Q: What is the target?

A: It is 5-formyltetrahydrofolate cyclo-ligase from Pediococcus argentinicus, and the binder is a 66-residue minibinder. Every structure and outcome here is computed, and none rests on a binding measurement.

Q: These are the starting sequences.

Target: MNKKDFRVKQISALKEFSTDNRKMESKQILDSLFQSESWKSAQTVATTLSDDLEFDTKPVIQQAQLENKTIVVPRTTIAGRKMFFNALTANTRLERTKFGILEPVGEDTVEPEQIDLIVVPGLGFETKTGFRVGFGAGYYDRYLADYNGKTVGLALTPQLLEKPEWPVDGFDIDLEQIISKDGVVYEK

Binder: DDLDEYFYRIYFAYRNIRKHPRATDSEKRIADILWDEFAKSDDDEEIFEEFLIAFERLLEIVERRR

Where is the site?

A: It spans the target's helical stretch from K3 to K15, the region from K98 to I101, and F135 to Y139, with D51 and R81 nearby. The binder has three helices and makes most contacts through the first.

Q: Take the replacements E5M and R9Y in helix 1. Binder E5 grazes target G136 and A137, and R9 rests on target F99. Does this variant at least equal the start?

A: Yes, it is predicted to roughly match it, so the start remains the working design. M5 lies against target R81 and A137, and Y9 keeps the F99 contact, suggesting that both positions tolerate uncharged side chains.

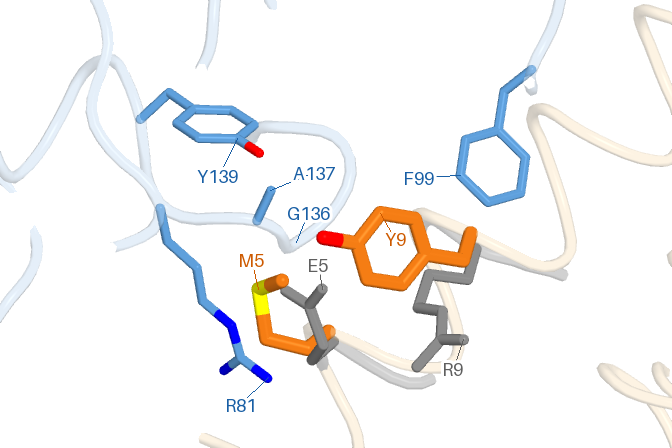
E5M and R9Y near target R81, F99 and A137, with old side chains gray, new ones orange and target residues blue. The close-ups each come from a single predicted structure, whose polar contacts are dashed; only those that persist from model to model count as bonds in the text.

Q: Can D4E, Y11H, R15A and K40G together be regarded as beneficial? Binder D4 forms salt bridges with target K3 and R7, Y11 contacts target I11 and F135, R15 pairs with target D51 and D52, and K40 brushes target K4.

A: No, they are predicted to be highly detrimental. No reliable bound arrangement emerges. A smaller, more polar histidine may suit the hydrophobic patch poorly, but the four effects cannot be separated.

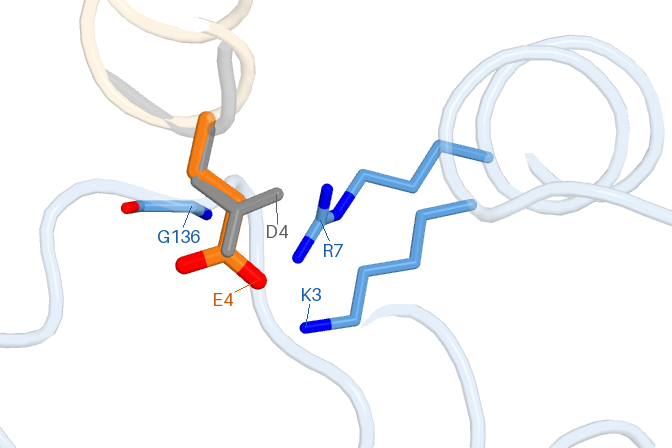
D4E near target K3, R7 and G136, with the variant laid onto the earlier design's pose.

Q: Should D4E with R15G, F48Y and L59W be avoided? Besides the salt bridges of binder D4 and R15, this involves helix 3, where F48 meets target K4 and L59 skims target K98.

A: Yes, predicted binding drops sharply. E4 bridges to target R7 but not K3, and G15 makes no lasting contact. Y48 stays on target K4, while W59 reaches R96, K98 and G100. Lost salt bridges and a helix-weakening glycine may outweigh those additions.

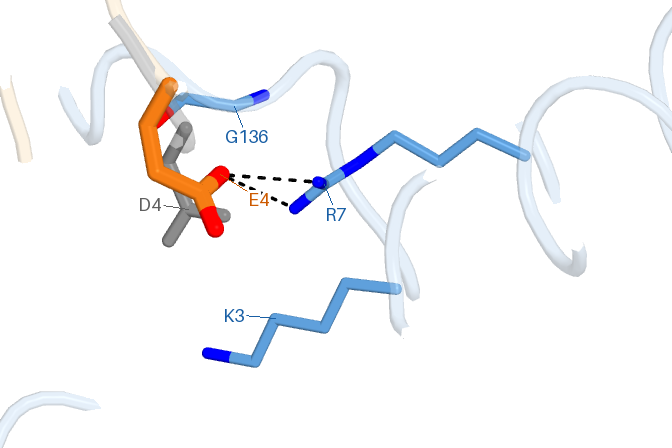
D4E beside target K3, R7 and G136.

Q: Binder F7 nestles among target K4, R7, V8 and I11, and K19 pairs with target D52. Is the effect of F7L with K19Q positive, negative or null?

A: Strongly negative in the prediction, which finds no dependable placement for the binder. Leucine may not fill the ring's space, though glutamine also gives up a charge.

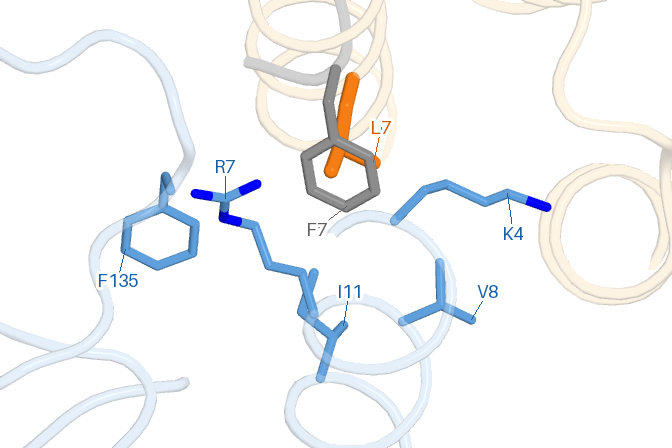
F7L among target K4, R7, V8, I11 and F135.

Q: Do F7R and D43S push affinity up or down? Binder F7 has those same neighbours, and D43, in a loop, touches target N2.

A: Predicted affinity goes far down, again without a trustworthy pose. Arginine would bring positive charge beside target K4 and R7, a plausible problem, although D43S may contribute.

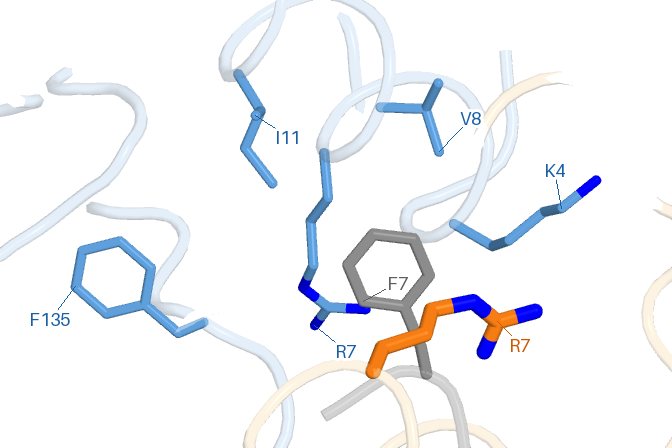
F7R among target K4, R7, V8, I11 and F135.

Q: Binder F12 sits against target F99, I101 and F135, and D43 against target N2. Does F12M with D43I hold its own against the working design?

A: Yes, it is predicted to be about level, and is not carried forward. M12 retains target F99 and I101 but loses F135, while I43 touches N2 and K4. Flexible, hydrophobic methionine seems a passable substitute for the ring.

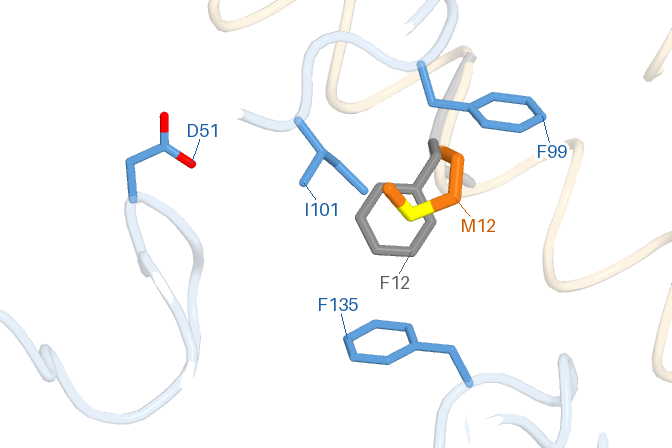
F12M near target D51, F99, I101 and F135.

Q: Are D4F and F48Q beneficial? Binder D4 pairs with target K3 and R7, and F48 leans on target K4.

A: No, they are predicted to be detrimental. F4 only grazes target R81, and Q48 hardly reaches K4. Losing both salt bridges is a likely cost, though the change at 48 could also matter.

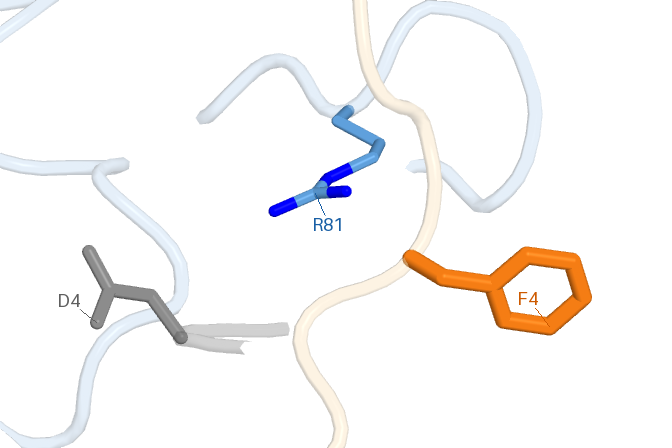
D4F near target R81, with the old binder laid onto the new pose.

Q: Should R9M with Y11F be avoided? Binder R9 lies on target F99, and Y11 on target I11 and F135.

A: Not necessarily; the predicted effect is neutral, and the working design stays. M9 holds target F99, and F11 keeps both contacts and adds L53. The tyrosine's hydroxyl appears dispensable.

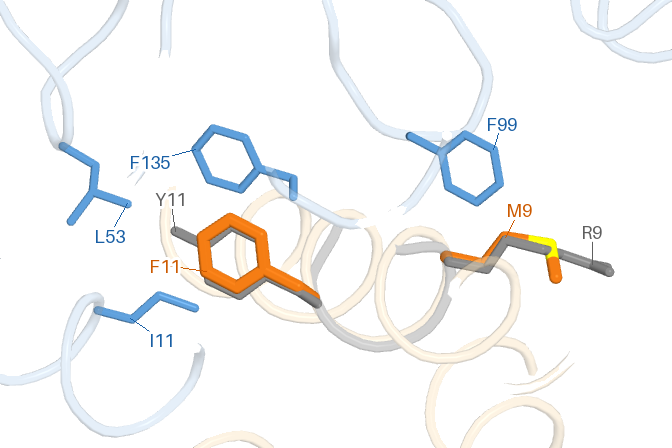
Y11F and R9M with target I11, L53, F99 and F135.

Q: Binder D1, at the chain's start, brushes target K3, and A13 in helix 1 has no regular partner. What is the effect of D1L with A13S?

A: It is predicted to be positive, and this variant becomes the working design. L1 makes no persistent contact and S13 only skims target F99, so the contacts do not explain the gain.

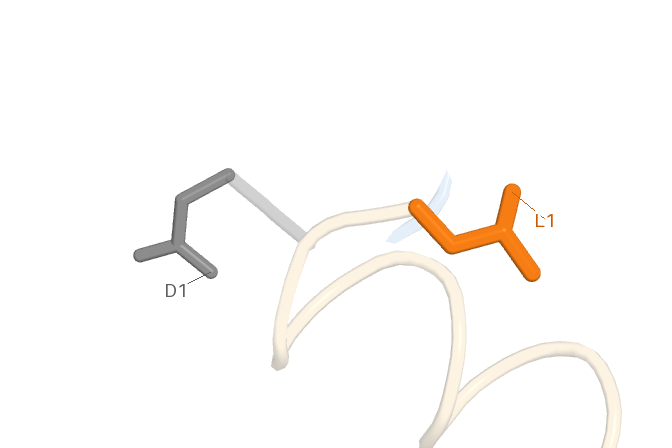
D1L, with the old binder laid onto the new pose and no target residue close enough to draw.

Q: Which way do R9L and Y11I move affinity? Binder R9 rests on target F99, near the like-charged K98, and Y11 spans target I11 and F135.

A: Steeply down, by prediction. L9 keeps target F99, but the binder's isoleucine reaches only target I11, losing F135. Binder F12 also leaves F99. Since phenylalanine is tolerated at 11, the missing ring is the likelier cause.

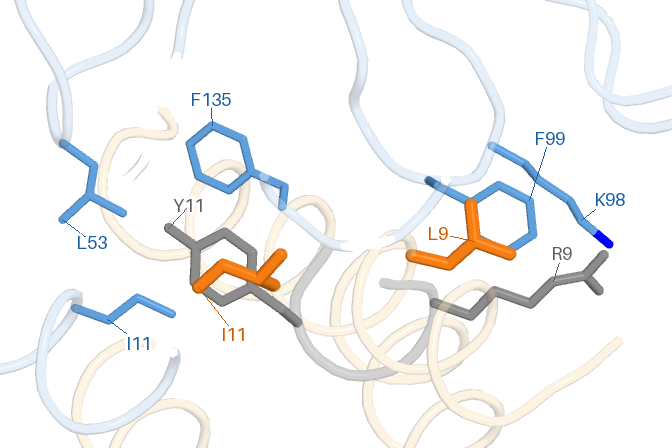
Y11I and R9L with target I11, L53, K98, F99 and F135.

Q: Consider S13T, R15A, F38Y and F48V. Binder S13 grazes target F99, R15 pairs with target D51, and both F38, in helix 2, and F48 touch target K4. Does this variant reach the working design's level?

A: Yes, and it is predicted to surpass it, becoming the new working design. T13 still grazes target F99, A15 and V48 make no lasting contact, and Y38 adds a backbone hydrogen bond to target K4. No single replacement can be credited, but the R15 salt bridge appears expendable here.

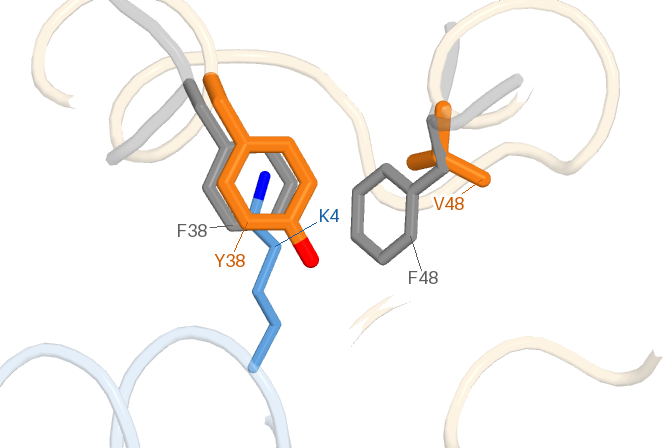
F38Y and F48V beside target K4.

Q: Binder E5 now pairs with target R81. Binder N16 hydrogen-bonds to the backbone of target K98 and touches F99 and G100. Would E5D with N16A be a benefit?

A: No, the prediction is unfavorable. D5 keeps the salt bridge, whereas A16 retains only target F99. Alanine has no amide to bond with that backbone, which may account for the decline.

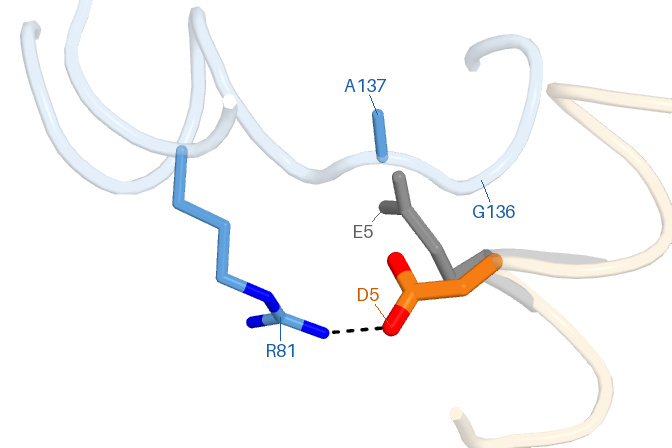
E5D near target R81, G136 and A137.

Q: Is R9K with N16L something to avoid? Binder R9 lies on target F99, and N16 has that bond to the target K98 backbone.

A: Yes, predicted binding drops. K9 behaves much like arginine. L16 covers target F99 and G100 but lacks the hydrogen bond, and binder K19 loses its hold on G100. Position 16 seems to need polarity as well as bulk.

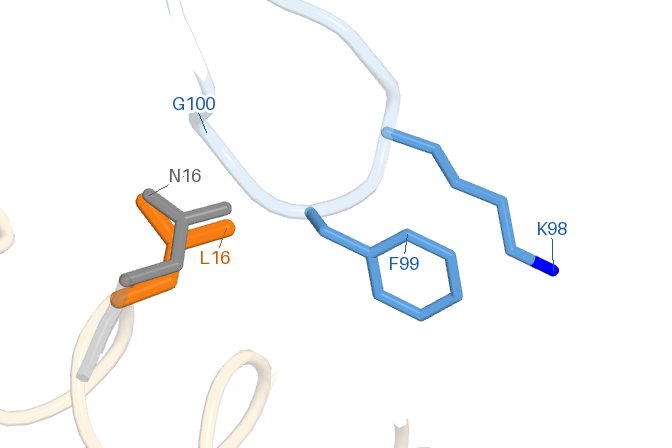
N16L beside target K98, F99 and G100.

Q: What about F7G, Y8V, F12V and K19Y: positive, negative or null? Binder F7 lies on the target's first helix, Y8 and F12 both touch target F99 and F135, and K19 bonds to the target G100 backbone.

A: The predicted effect is strongly negative, with no credible pose. Removing three rings at once probably strips away much of the hydrophobic interface.

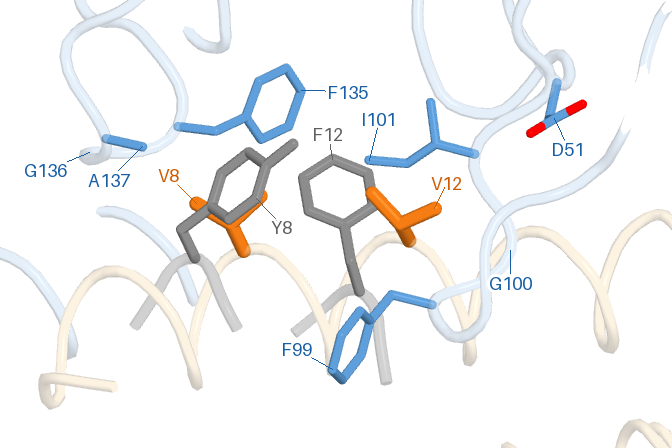
Y8V and F12V near target F99, I101, F135 and A137.

Q: E5R and R9E reverse two binder charges, at E5, paired with target R81, and R9, on target F99 near K98. Does affinity rise or fall?

A: Neither, according to the prediction, so the working design stands. R5 hydrogen-bonds to target Y139 and the G80 backbone, and E9 still lies on F99. Those bonds, or relief of the repulsion with target K98, may offset the lost salt bridge.

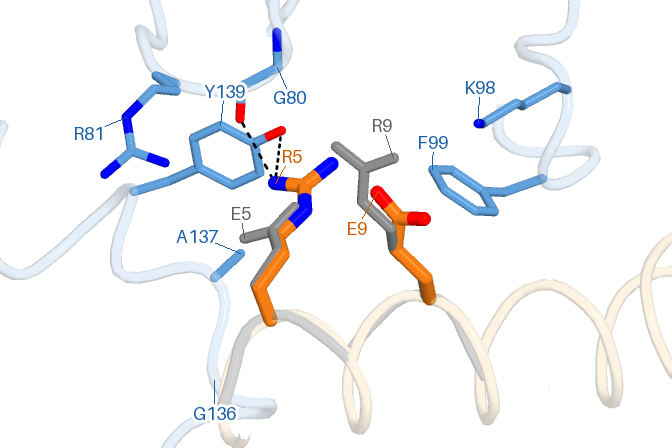
E5R and R9E near target G80, R81, K98, F99 and Y139.

Q: Binder A39 in helix 2 touches target V8, and L59 skims target K98. Is A39V with L59F at least as good as the working design?

A: No, it is predicted to fall far short. V39 keeps target V8 and gains a backbone bond to K4, and F59 settles against K98. Yet binder Y8 and F12 both lose target F99, so the added bulk may shift helix 1.

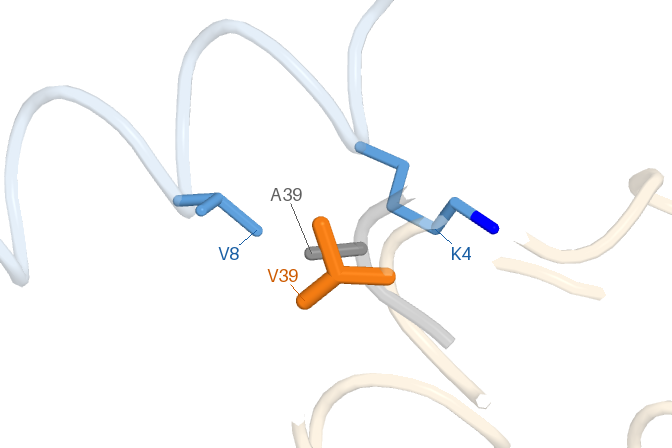
A39V beside target K4 and V8.

Q: Do E5D, T13D, E56Y and L59F help? Binder E5 pairs with target R81, T13 grazes target F99, and E56 and L59 in helix 3 brush target K98.

A: No, they are predicted to do considerable harm. D5 loses the salt bridge this time, D13 only skims target K98 and F99, and neither new ring finds a stable partner. Two aspartates may also weaken helix 1.

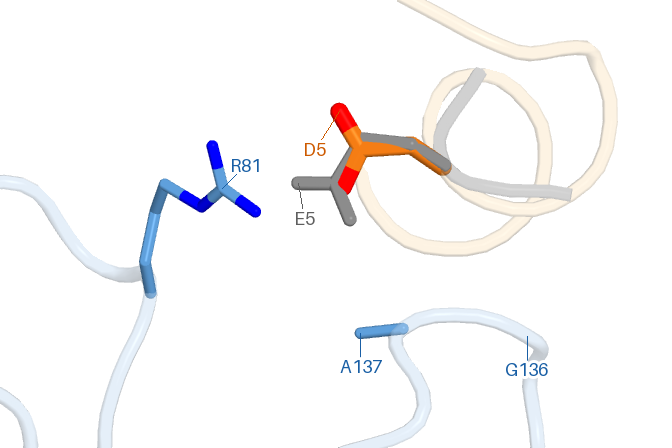
E5D near target R81, G136 and A137.

Q: Should D4Y, E5D, F7V and D43T be avoided? Binder D4 pairs with target K3 and R7, E5 with target R81, F7 lies on the target's first helix, and D43 touches target K4.

A: Yes, predicted binding plunges, and no pose is convincing. Every variant that replaces F7 shares this result, which suggests the ring matters, although it never changes alone.

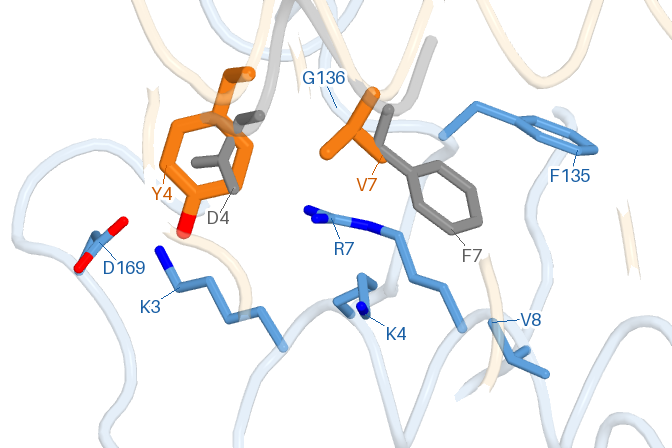
D4Y and F7V near target K3, K4, R7 and V8, with the variant laid onto the earlier design's pose.

Q: Which design comes out best overall?

A: The one carrying D1L, A13T, R15A, F38Y and F48V relative to the start. It is predicted to bind better than the start, with a confidently modelled interface.

Final sequence: LDLDEYFYRIYFTYANIRKHPRATDSEKRIADILWDEYAKSDDDEEIVEEFLIAFERLLEIVERRR

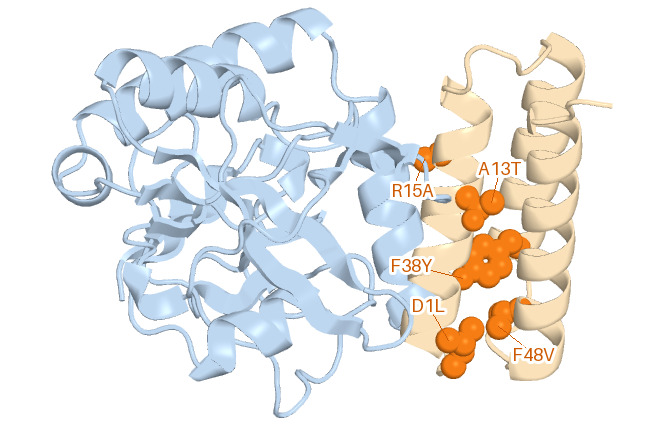
The whole final complex, with the target pale blue, the binder pale orange and side chains that differ from the start as orange spheres.

Q: What does this target want from a binder?

A: The predictions favor a hydrophobic, largely aromatic face on helix 1: F7 against the target's first helix, Y8 and F12 around target F99 and F135, and tyrosine or phenylalanine at 11 across target I11 and F135. Methionine seems acceptable at 12. Flanking that face, they favor aspartate at 4 for target K3 and R7, and asparagine at 16 for the target K98 backbone. In helix 2, the best design keeps W35 on target V8 and I11, with Y38 on K4.

Binder positions 5 and 9 accept varied side chains, and 15 and 48 need not touch the target. The predictions disfavor replacing F7, shrinking the helix 1 rings to small aliphatic residues, giving up D4 or N16, and adding bulk at 39 or 59. Because the replacements always come in groups, each of these preferences is an inference.